# Shaping a minibinder against an actinomycete GDSL hydrolase

The binder covers a surface of an actinomycete GDSL hydrolase made mostly of loops, where hydrophobic side chains lie among charged and polar ones.

Target sequence: MNPADDFFAESSDSEVLPLSTAVELLRGSDWRRFAVFGDSLSLGVGDATPGYRELGWPDRLARVLWELDPEMRYLNTAQIGATTTQALQTQRQQIDSFRPDLLHLNSGANDIMRRQLDWDDIESKLRAMWQWAARTGAQLSVFTLGRAFVIPKIEDWTSRITRLNELTRNLATEFNAALGEAWDHPLNNRAELLSQDRIHFSTSGQAVLASLIVQALADRLNQPSVPKGLSIR

Starting binder, a helical protein of 80 residues: MTEEEKKELRKKLKEFLKYFKDVKSAEEIYEIWKKVIKELPEYAKEVAAGLYYALYLFFDDGNGKLDFDELEKFIDEILD

A model of the two together, with the target as the first chain:
């Protein structure tokens, strides 16, 4: 058996974009500085799945971008357990100094894991995060949380995650972000989706998530836009 | 799960809390939990996953401390 066979499950997975396909989908992008902001979902932590590369989703996207430009710069400031406030306090300055032209941001999952929720505050904090991210001038990206993300002892969890996803979709639309839709994606039915912690995606789930993000970015590359020097009066 | 299995798991999960007595951050909670959950038999892991959430719920970022009284109550509850 040669080393290439170690990733046979991944290369045979119809939900995972091959590297060459992802590179072709993003050909023509001008992104040279990729940053990732948020919590453990942005960080891409998870256990290895046999037959899949040991890469989280953001490292997988970085790999695609490096094929397009070997001098692409990559920064992931995400922190396990960060609320939106904590992420803004600890990550913003480093990302501002990095000057990304592609910025991924996921936050809110830890905010809704509290006993008491103040949804006006949660929405205000998320909006502040998106306003800051937009001021960087980067193309933004985000993903929704999947159905498989379940907290057994929070009785209203489905209501919380659904509301957070709707806020995410609305903000992604408002700020013209690439949106990876995970809520109803077939990845939720994968038996091996979750790591041993029963919360974070394994590397097979990370591979599928990276493929979602690549497709969402490719869709943004094909969107018509109004040139900055033109206006209609 | 039998009553004897519940009793044994309750005791084991409460013993696991000692590994978290000195945590100062959410990242430390995650790294310790990854190791601890490997010590559980497979039948217990789905029930115990809720404890991971409780570790964050009862972690006070302002003083870097876990509320072990609340965590023990939670363990009793998930194995009730």

Every structure and every effect on binding described here is predicted by computation, not measured. Each variant is made from and compared with the working design, the best so far, and its substitutions are kept only if it ranks higher.

## Contacts around target Gln86 and Gln196

Problem: What do A26V in helix 2 and D61N in helix 3 do?

Solution: They are predicted to be deleterious. Binder Ala26 grazes target Ile80 and Gly81, while binder Asp61 hydrogen-bonds to target Gln86. The variant cannot be placed reliably, so the roles of added bulk and lost charge remain unclear.

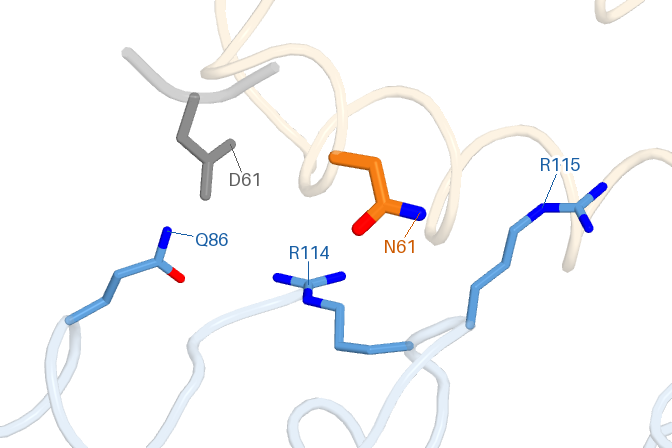
D61N is overlaid on the earlier pose, with the old side chain gray, the new one orange, and target Gln86, Arg114 and Arg115 blue. Dashes in these pictures mark polar contacts in a single prediction; the text goes by what most predictions agree on, which may be fewer bonds.

Problem: How does the binder fare with K45W in helix 3 and I78Y in helix 4?

Solution: The predicted effect is neutral. Trp45 rests against target Gln196 and Arg198, which the lysine only brushes, and Tyr78 keeps the contact with target Lys153. Binder Tyr56 gains target Gly81 while Asp61 loses its hydrogen bond, so gains and losses may cancel.

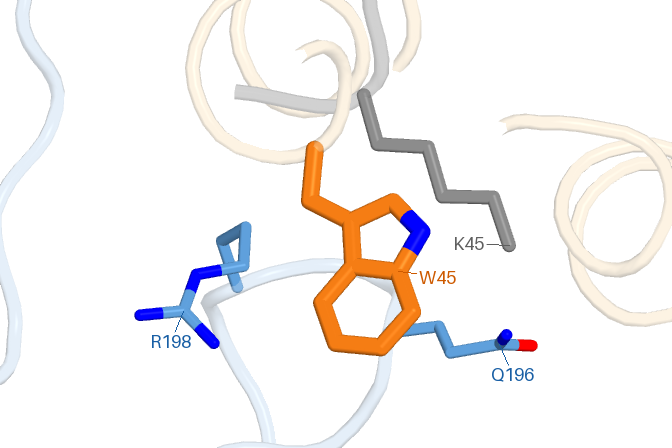
K45W is shown beside target Gln196 and Arg198.

Problem: What follows from I37M in helix 2 with K45I and E46Y in helix 3?

Solution: The variant ranks lower and has no dependable pose. In the working design, Ile37 meets target Gln196, Lys45 makes only glancing contact, and Glu46 forms a salt bridge with target Arg198. Tyrosine cannot supply that charge pair, which may contribute.

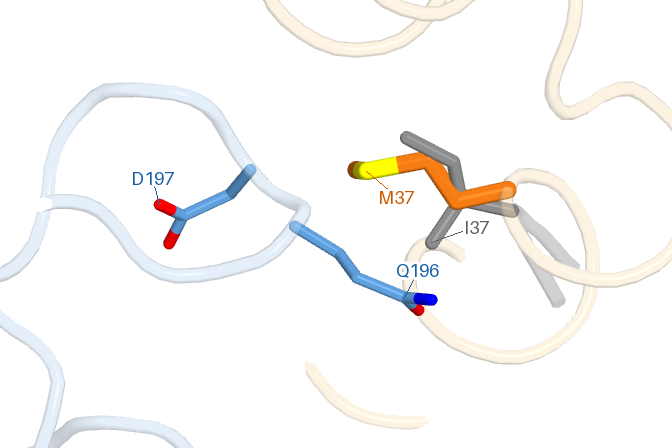
I37M is shown with target Gln196 and Asp197.

## Helix 3 and the target's basic loops

Problem: What happens when helix 3 takes G50A, L57E and F58N?

Solution: The trio is predicted to boost binding greatly and enters the working design. Ala50 reaches target Lys153, where glycine has no stable contact, and may also steady the helix. Glu57 keeps leucine's contact with target Arg114 and adds a hydrogen bond to the Arg115 backbone, while Asn58 gives up phenylalanine's contact with that arginine. Polar residues plausibly suit this charged loop, though no substitution can be credited alone.

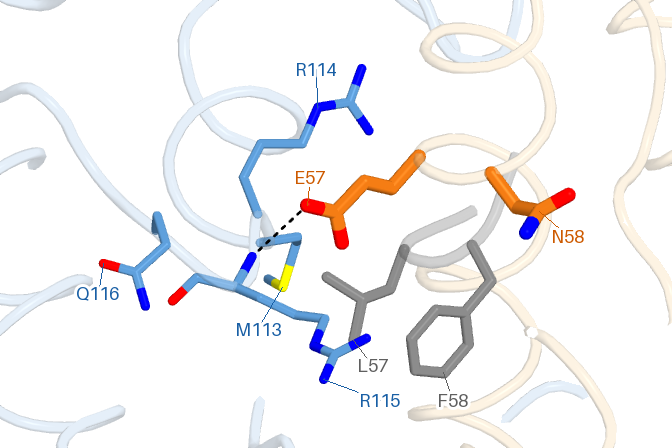
L57E and F58N appear with target Met113, Arg114, Arg115 and Gln116.

Problem: What is the effect of Y52Q and Y56Q in helix 3 with E70G in helix 4?

Solution: The variant is far less likely to bind, by the model. Binder Tyr52 covers target Ile199 and His200, and Tyr56 covers target Ile80 and Gly81. The variant docks differently, with Gln52 on target Ile151 and Gln56 along target Met113 to Arg115, suggesting that the rings help set the orientation. Gly70 loses a faint contact with target Arg115.

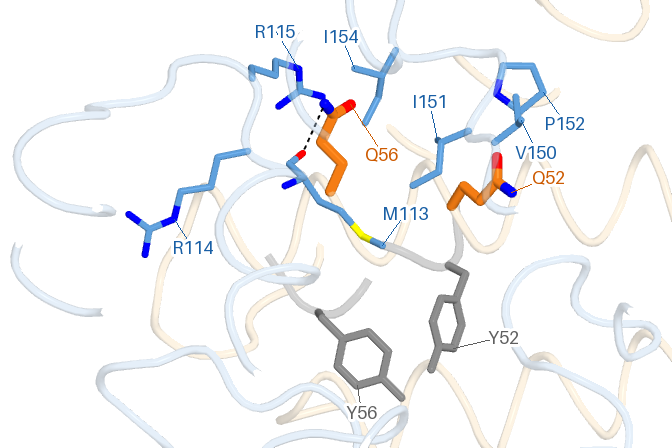
Y52Q and Y56Q appear with target residues including Met113, Arg114, Arg115 and Ile151.

Problem: How do K45E, E46F and I78L compare?

Solution: Their predicted effect is strongly negative. Glu45 gains a salt bridge to target Arg198, but those from binder positions 42 and 46 disappear, as does the hydrogen bond from Lys45 to target Gln196. Leu78 preserves the contacts with target Lys153, so the disrupted polar network seems the likelier cause.

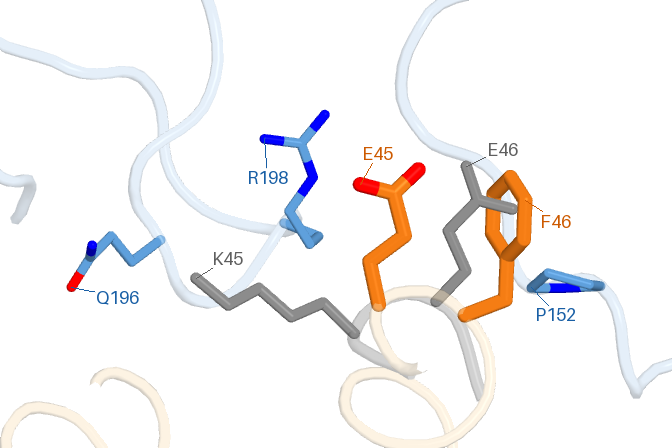
K45E and E46F are drawn with target Pro152, Gln196 and Arg198.

Problem: What comes of K38L in helix 2 with Y53F and E57Q in helix 3?

Solution: They are predicted to diminish binding. Leu38 sits more closely on target Gln196, but Phe53 loses target Phe149 while keeping its other hydrophobic partners. Gln57 hydrogen-bonds to the target backbone at Met113 instead of Arg115. Removing a negative charge beside the arginines may be costly.

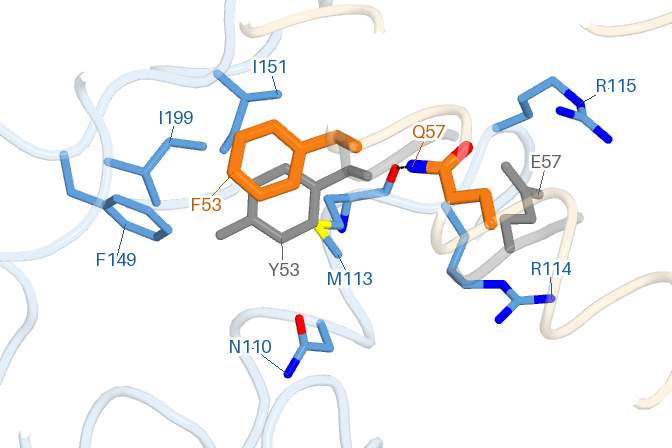
Y53F and E57Q appear with target residues including Met113, Arg114, Arg115 and Phe149.

Problem: What if E46F is paired with Y53D?

Solution: The variant ranks far lower, with no trustworthy pose. Binder Tyr53 lies among target Met113, Phe149, Ile151 and Ile199, probably a poor setting for a short, charged aspartate. Phe46 also cannot replace the salt bridge to target Arg198.

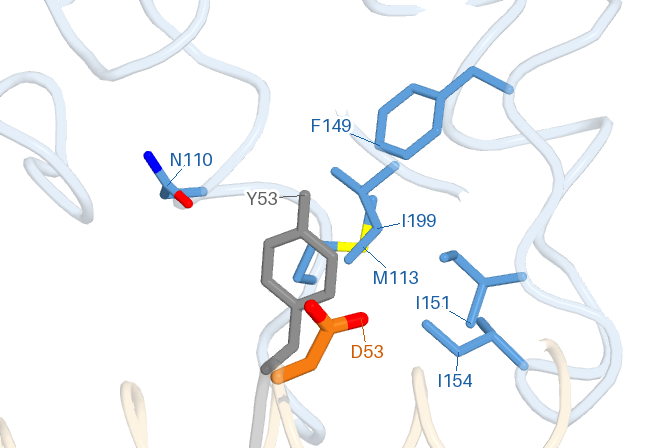
Y53D is overlaid on the earlier pose near target Met113, Phe149, Ile151 and Ile199.

Problem: Where do Y56D and E57Q leave the binder?

Solution: They are predicted to be strongly deleterious, and the placement becomes uncertain. Aspartate removes the ring lying on target Ile80 and Gly81, and glutamine removes the charge near target Arg114 and Arg115. Either loss could matter.

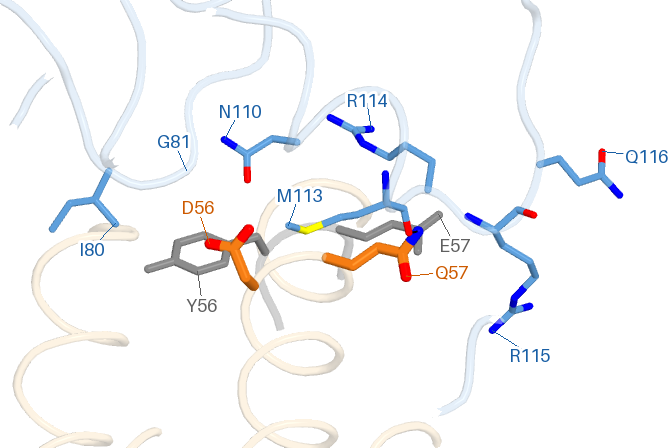
Y56D and E57Q appear with target residues including Ile80, Gly81, Arg114 and Arg115.

Problem: What do E42F and E46R in helix 3 do alongside F74M in helix 4?

Solution: Predicted binding diminishes sharply, and no reliable pose emerges. Binder Glu42 and Glu46 both pair with target Arg198, so the variant removes both acids and adds a potentially repulsive charge. The replaced Phe74 only skims target Arg115.

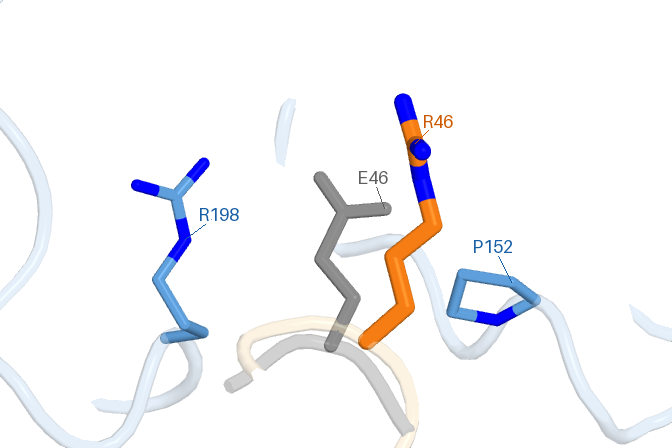
E46R is overlaid on the earlier pose beside target Pro152 and Arg198.

Problem: How does helix 3 respond to A49L, A50Y and Y56E?

Solution: The variant ranks much lower and cannot be positioned with confidence. Binder Ala49 and Ala50 fit against target Ile199 and Lys153, respectively, where much larger side chains may lack room. The Tyr56 ring is lost too.

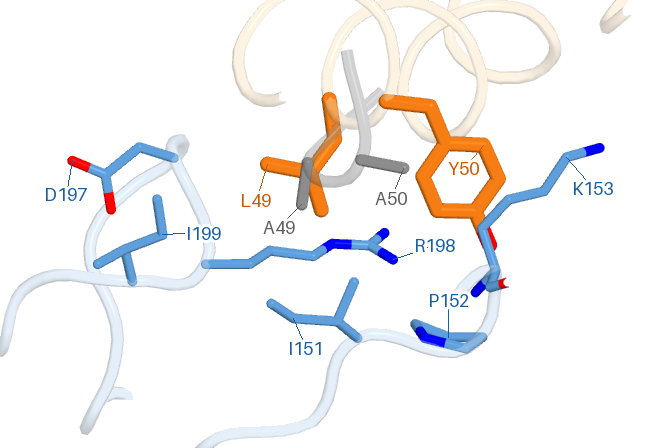
A49L and A50Y appear with target residues including Pro152, Lys153 and Ile199.

Problem: What is the result of K45H with A50S?

Solution: The predicted effect is negative. His45 stays against target Arg198 but lacks lysine's hydrogen bond to target Gln196, and binder Ile37 loses target Asp197. Ser50 still meets target Lys153, although serine generally favors helices less than alanine does.

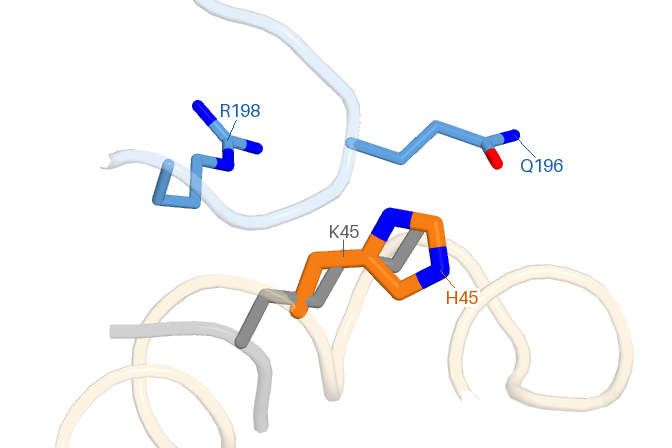
K45H is drawn beside target Gln196 and Arg198.

## The surface from target Asp197 to Lys153

Problem: What do W33Y in helix 2 and E70R in helix 4 bring?

Solution: They are predicted to be beneficial, and both join the working design. Where tryptophan only grazes target Asp197, Tyr33 rests on it and hydrogen-bonds to its backbone. Binder Tyr30 also gains a hydrogen bond to that aspartate. These gains may outweigh the like charges of binder Arg70 and target Arg115, and the loss of the binder's Glu42 salt bridge and Lys45 hydrogen bond.

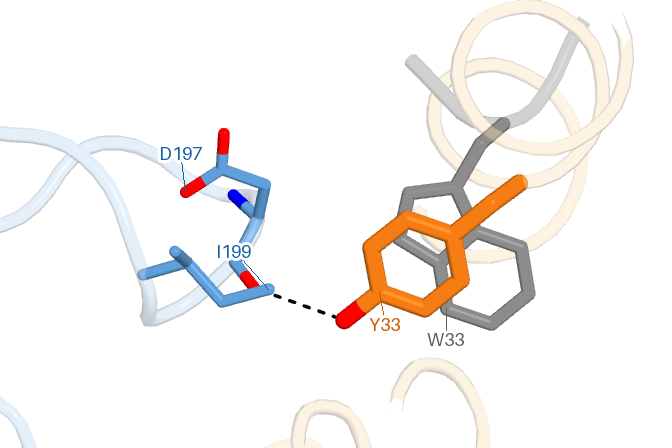
W33Y is shown with target Asp197 and Ile199.

Problem: How do A49V, Y53F and F74V fare?

Solution: They are predicted to be neutral. Val49 firms up alanine's light contacts with target Ile151, Pro152, Arg198 and Ile199. Phe53 keeps its hydrophobic partners but forfeits hydrogen bonds to target Arg160 and the Arg114 backbone, and Val74 loses target Ile154. The changes may offset one another.

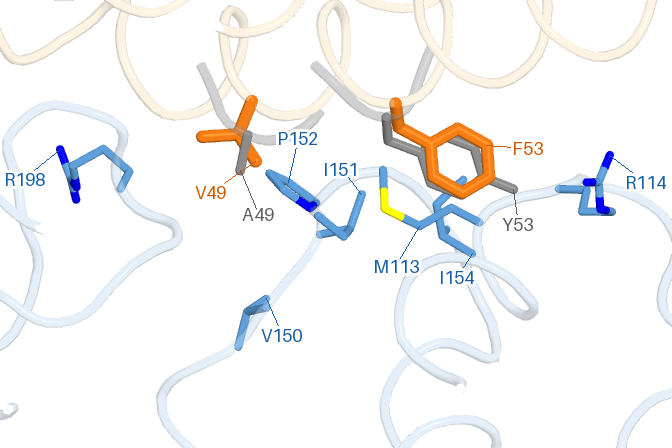
Y53F and A49V appear with target residues including Met113, Ile151, Pro152 and Arg198.

Problem: What happens with leucines introduced by A49L, E57L and I78L?

Solution: By the model, this variant is much less likely to bind. Leu49 makes little contact despite its size, Leu57 sets a hydrophobic group against target Arg114 and Arg115, and Leu78 loses target Lys153. Binder Tyr53 also loses its hydrogen bond to target Arg160, suggesting a wider loosening.

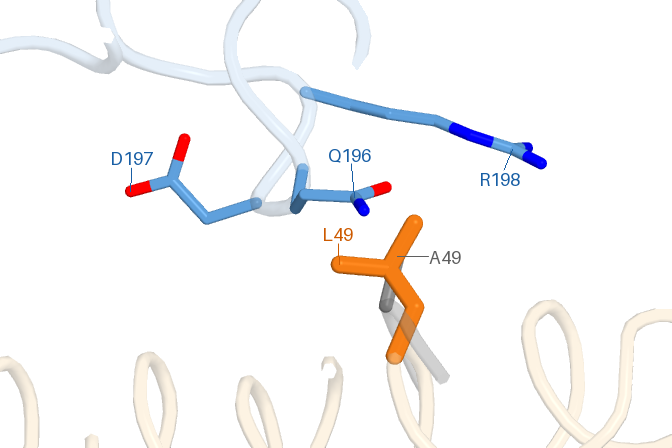
A49L is shown near target Gln196, Asp197 and Arg198, with the old binder overlaid on the new pose.

Problem: What follows from I37E, Y53L and Y56F?

Solution: The predicted effect is strongly negative, and the binder shifts. Glu37 approaches the like charge of target Asp47. Leu53 trades tyrosine's network for target Ile199, and Phe56 cannot keep the hydrogen bond to the target's Gly81 backbone. Binder Tyr30 loses its hydrogen bonds as well.

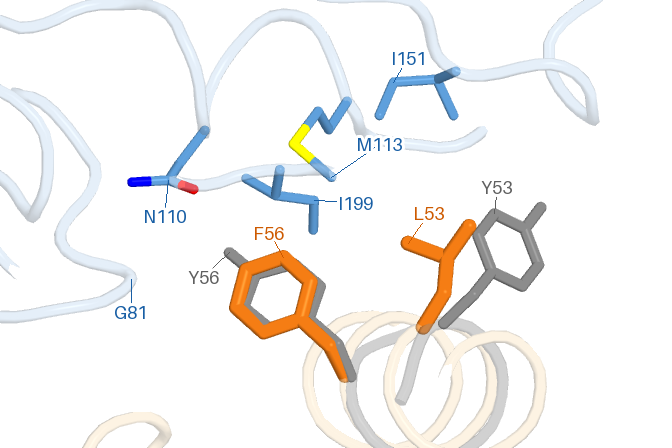
Y53L and Y56F are shown near target Gly81, Met113 and Ile199, with the old binder overlaid on the new pose.

Problem: What do Y30F and I37K do in helix 2?

Solution: The variant ranks far lower and has no credible pose. Phenylalanine lacks the hydroxyl with which Tyr30 can hydrogen-bond to target Asp197 and His200. Lysine replaces a compact hydrophobic contact on target Gln196 and Asp197 with a flexible charge. Either could be responsible.

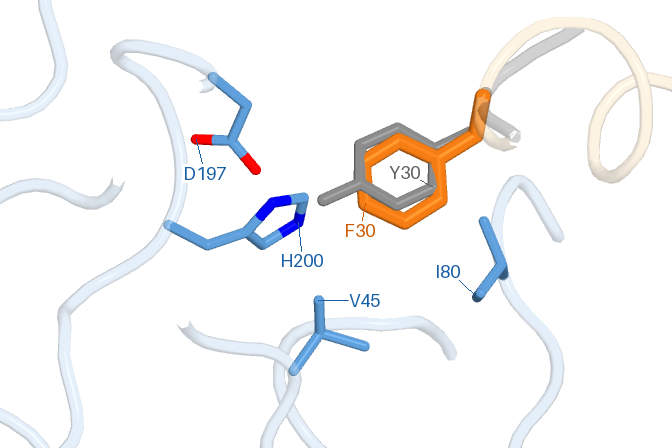
Y30F is overlaid on the earlier pose among target Val45, Ile80, Asp197 and His200.

Problem: How does K38T combine with I78D?

Solution: The pair is predicted to diminish binding greatly. Local contacts do not explain this, since position 38 still brushes target Gln196 and Asp78 retains target Lys153, even adding a backbone hydrogen bond. Losses appear elsewhere, including binder Ala50 on target Pro152 and the Tyr53 hydrogen bond to target Arg114.

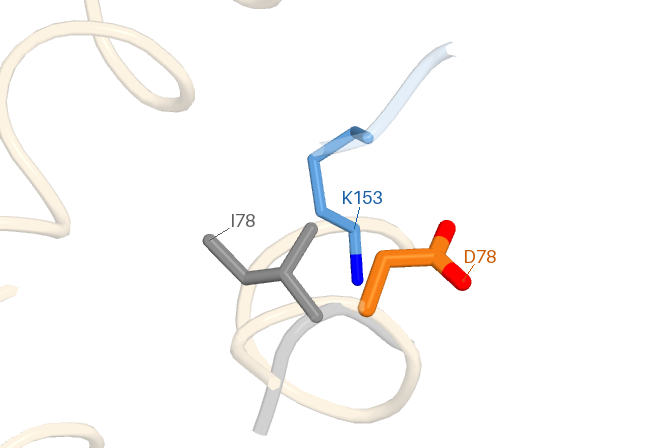
I78D is shown beside target Lys153, with the old binder overlaid on the new pose.

## The whole interface

The best design carries W33Y, G50A, L57E, F58N and E70R. It ranks far higher than the start, and its interface is predicted with confidence.

Final sequence: MTEEEKKELRKKLKEFLKYFKDVKSAEEIYEIYKKVIKELPEYAKEVAAALYYALYENFDDGNGKLDFDRLEKFIDEILD

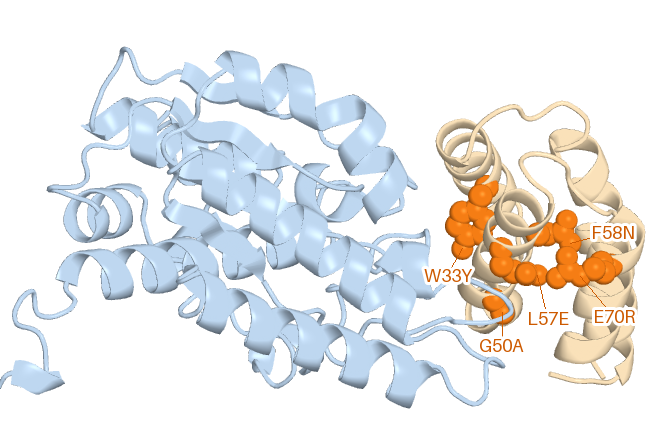
The final complex shows the target in pale blue, the binder in pale orange, and side chains that differ from the start as orange spheres.

The predictions favor a binder face rich in tyrosines, which combine packing with hydrogen bonding. On helix 2, Tyr30 and Tyr33 engage target Asp197, with hydrophobic Ile37 alongside. On helix 3, Tyr52 covers target Met113 and Ile199, Tyr53 reaches target Ile151, Ile154 and Arg160, and Tyr56 holds target Gly81. The predictions also favor small residues at binder positions 49 and 50, acidic Glu57 and Asp60 by target Arg115 and Arg114, and hydrophobic Phe74 and Ile78 against target Ile154 and Lys153.

Because the substitutions come in groups, advice on single positions is an inference. The computed rankings argue against nonaromatic replacements for the binder's interface tyrosines, leucine at 49, anything larger than alanine at 50, and charges at 37 or 78. Every variant that removes Glu46 or Glu57 also ranks lower, so the predictions favor keeping both acids.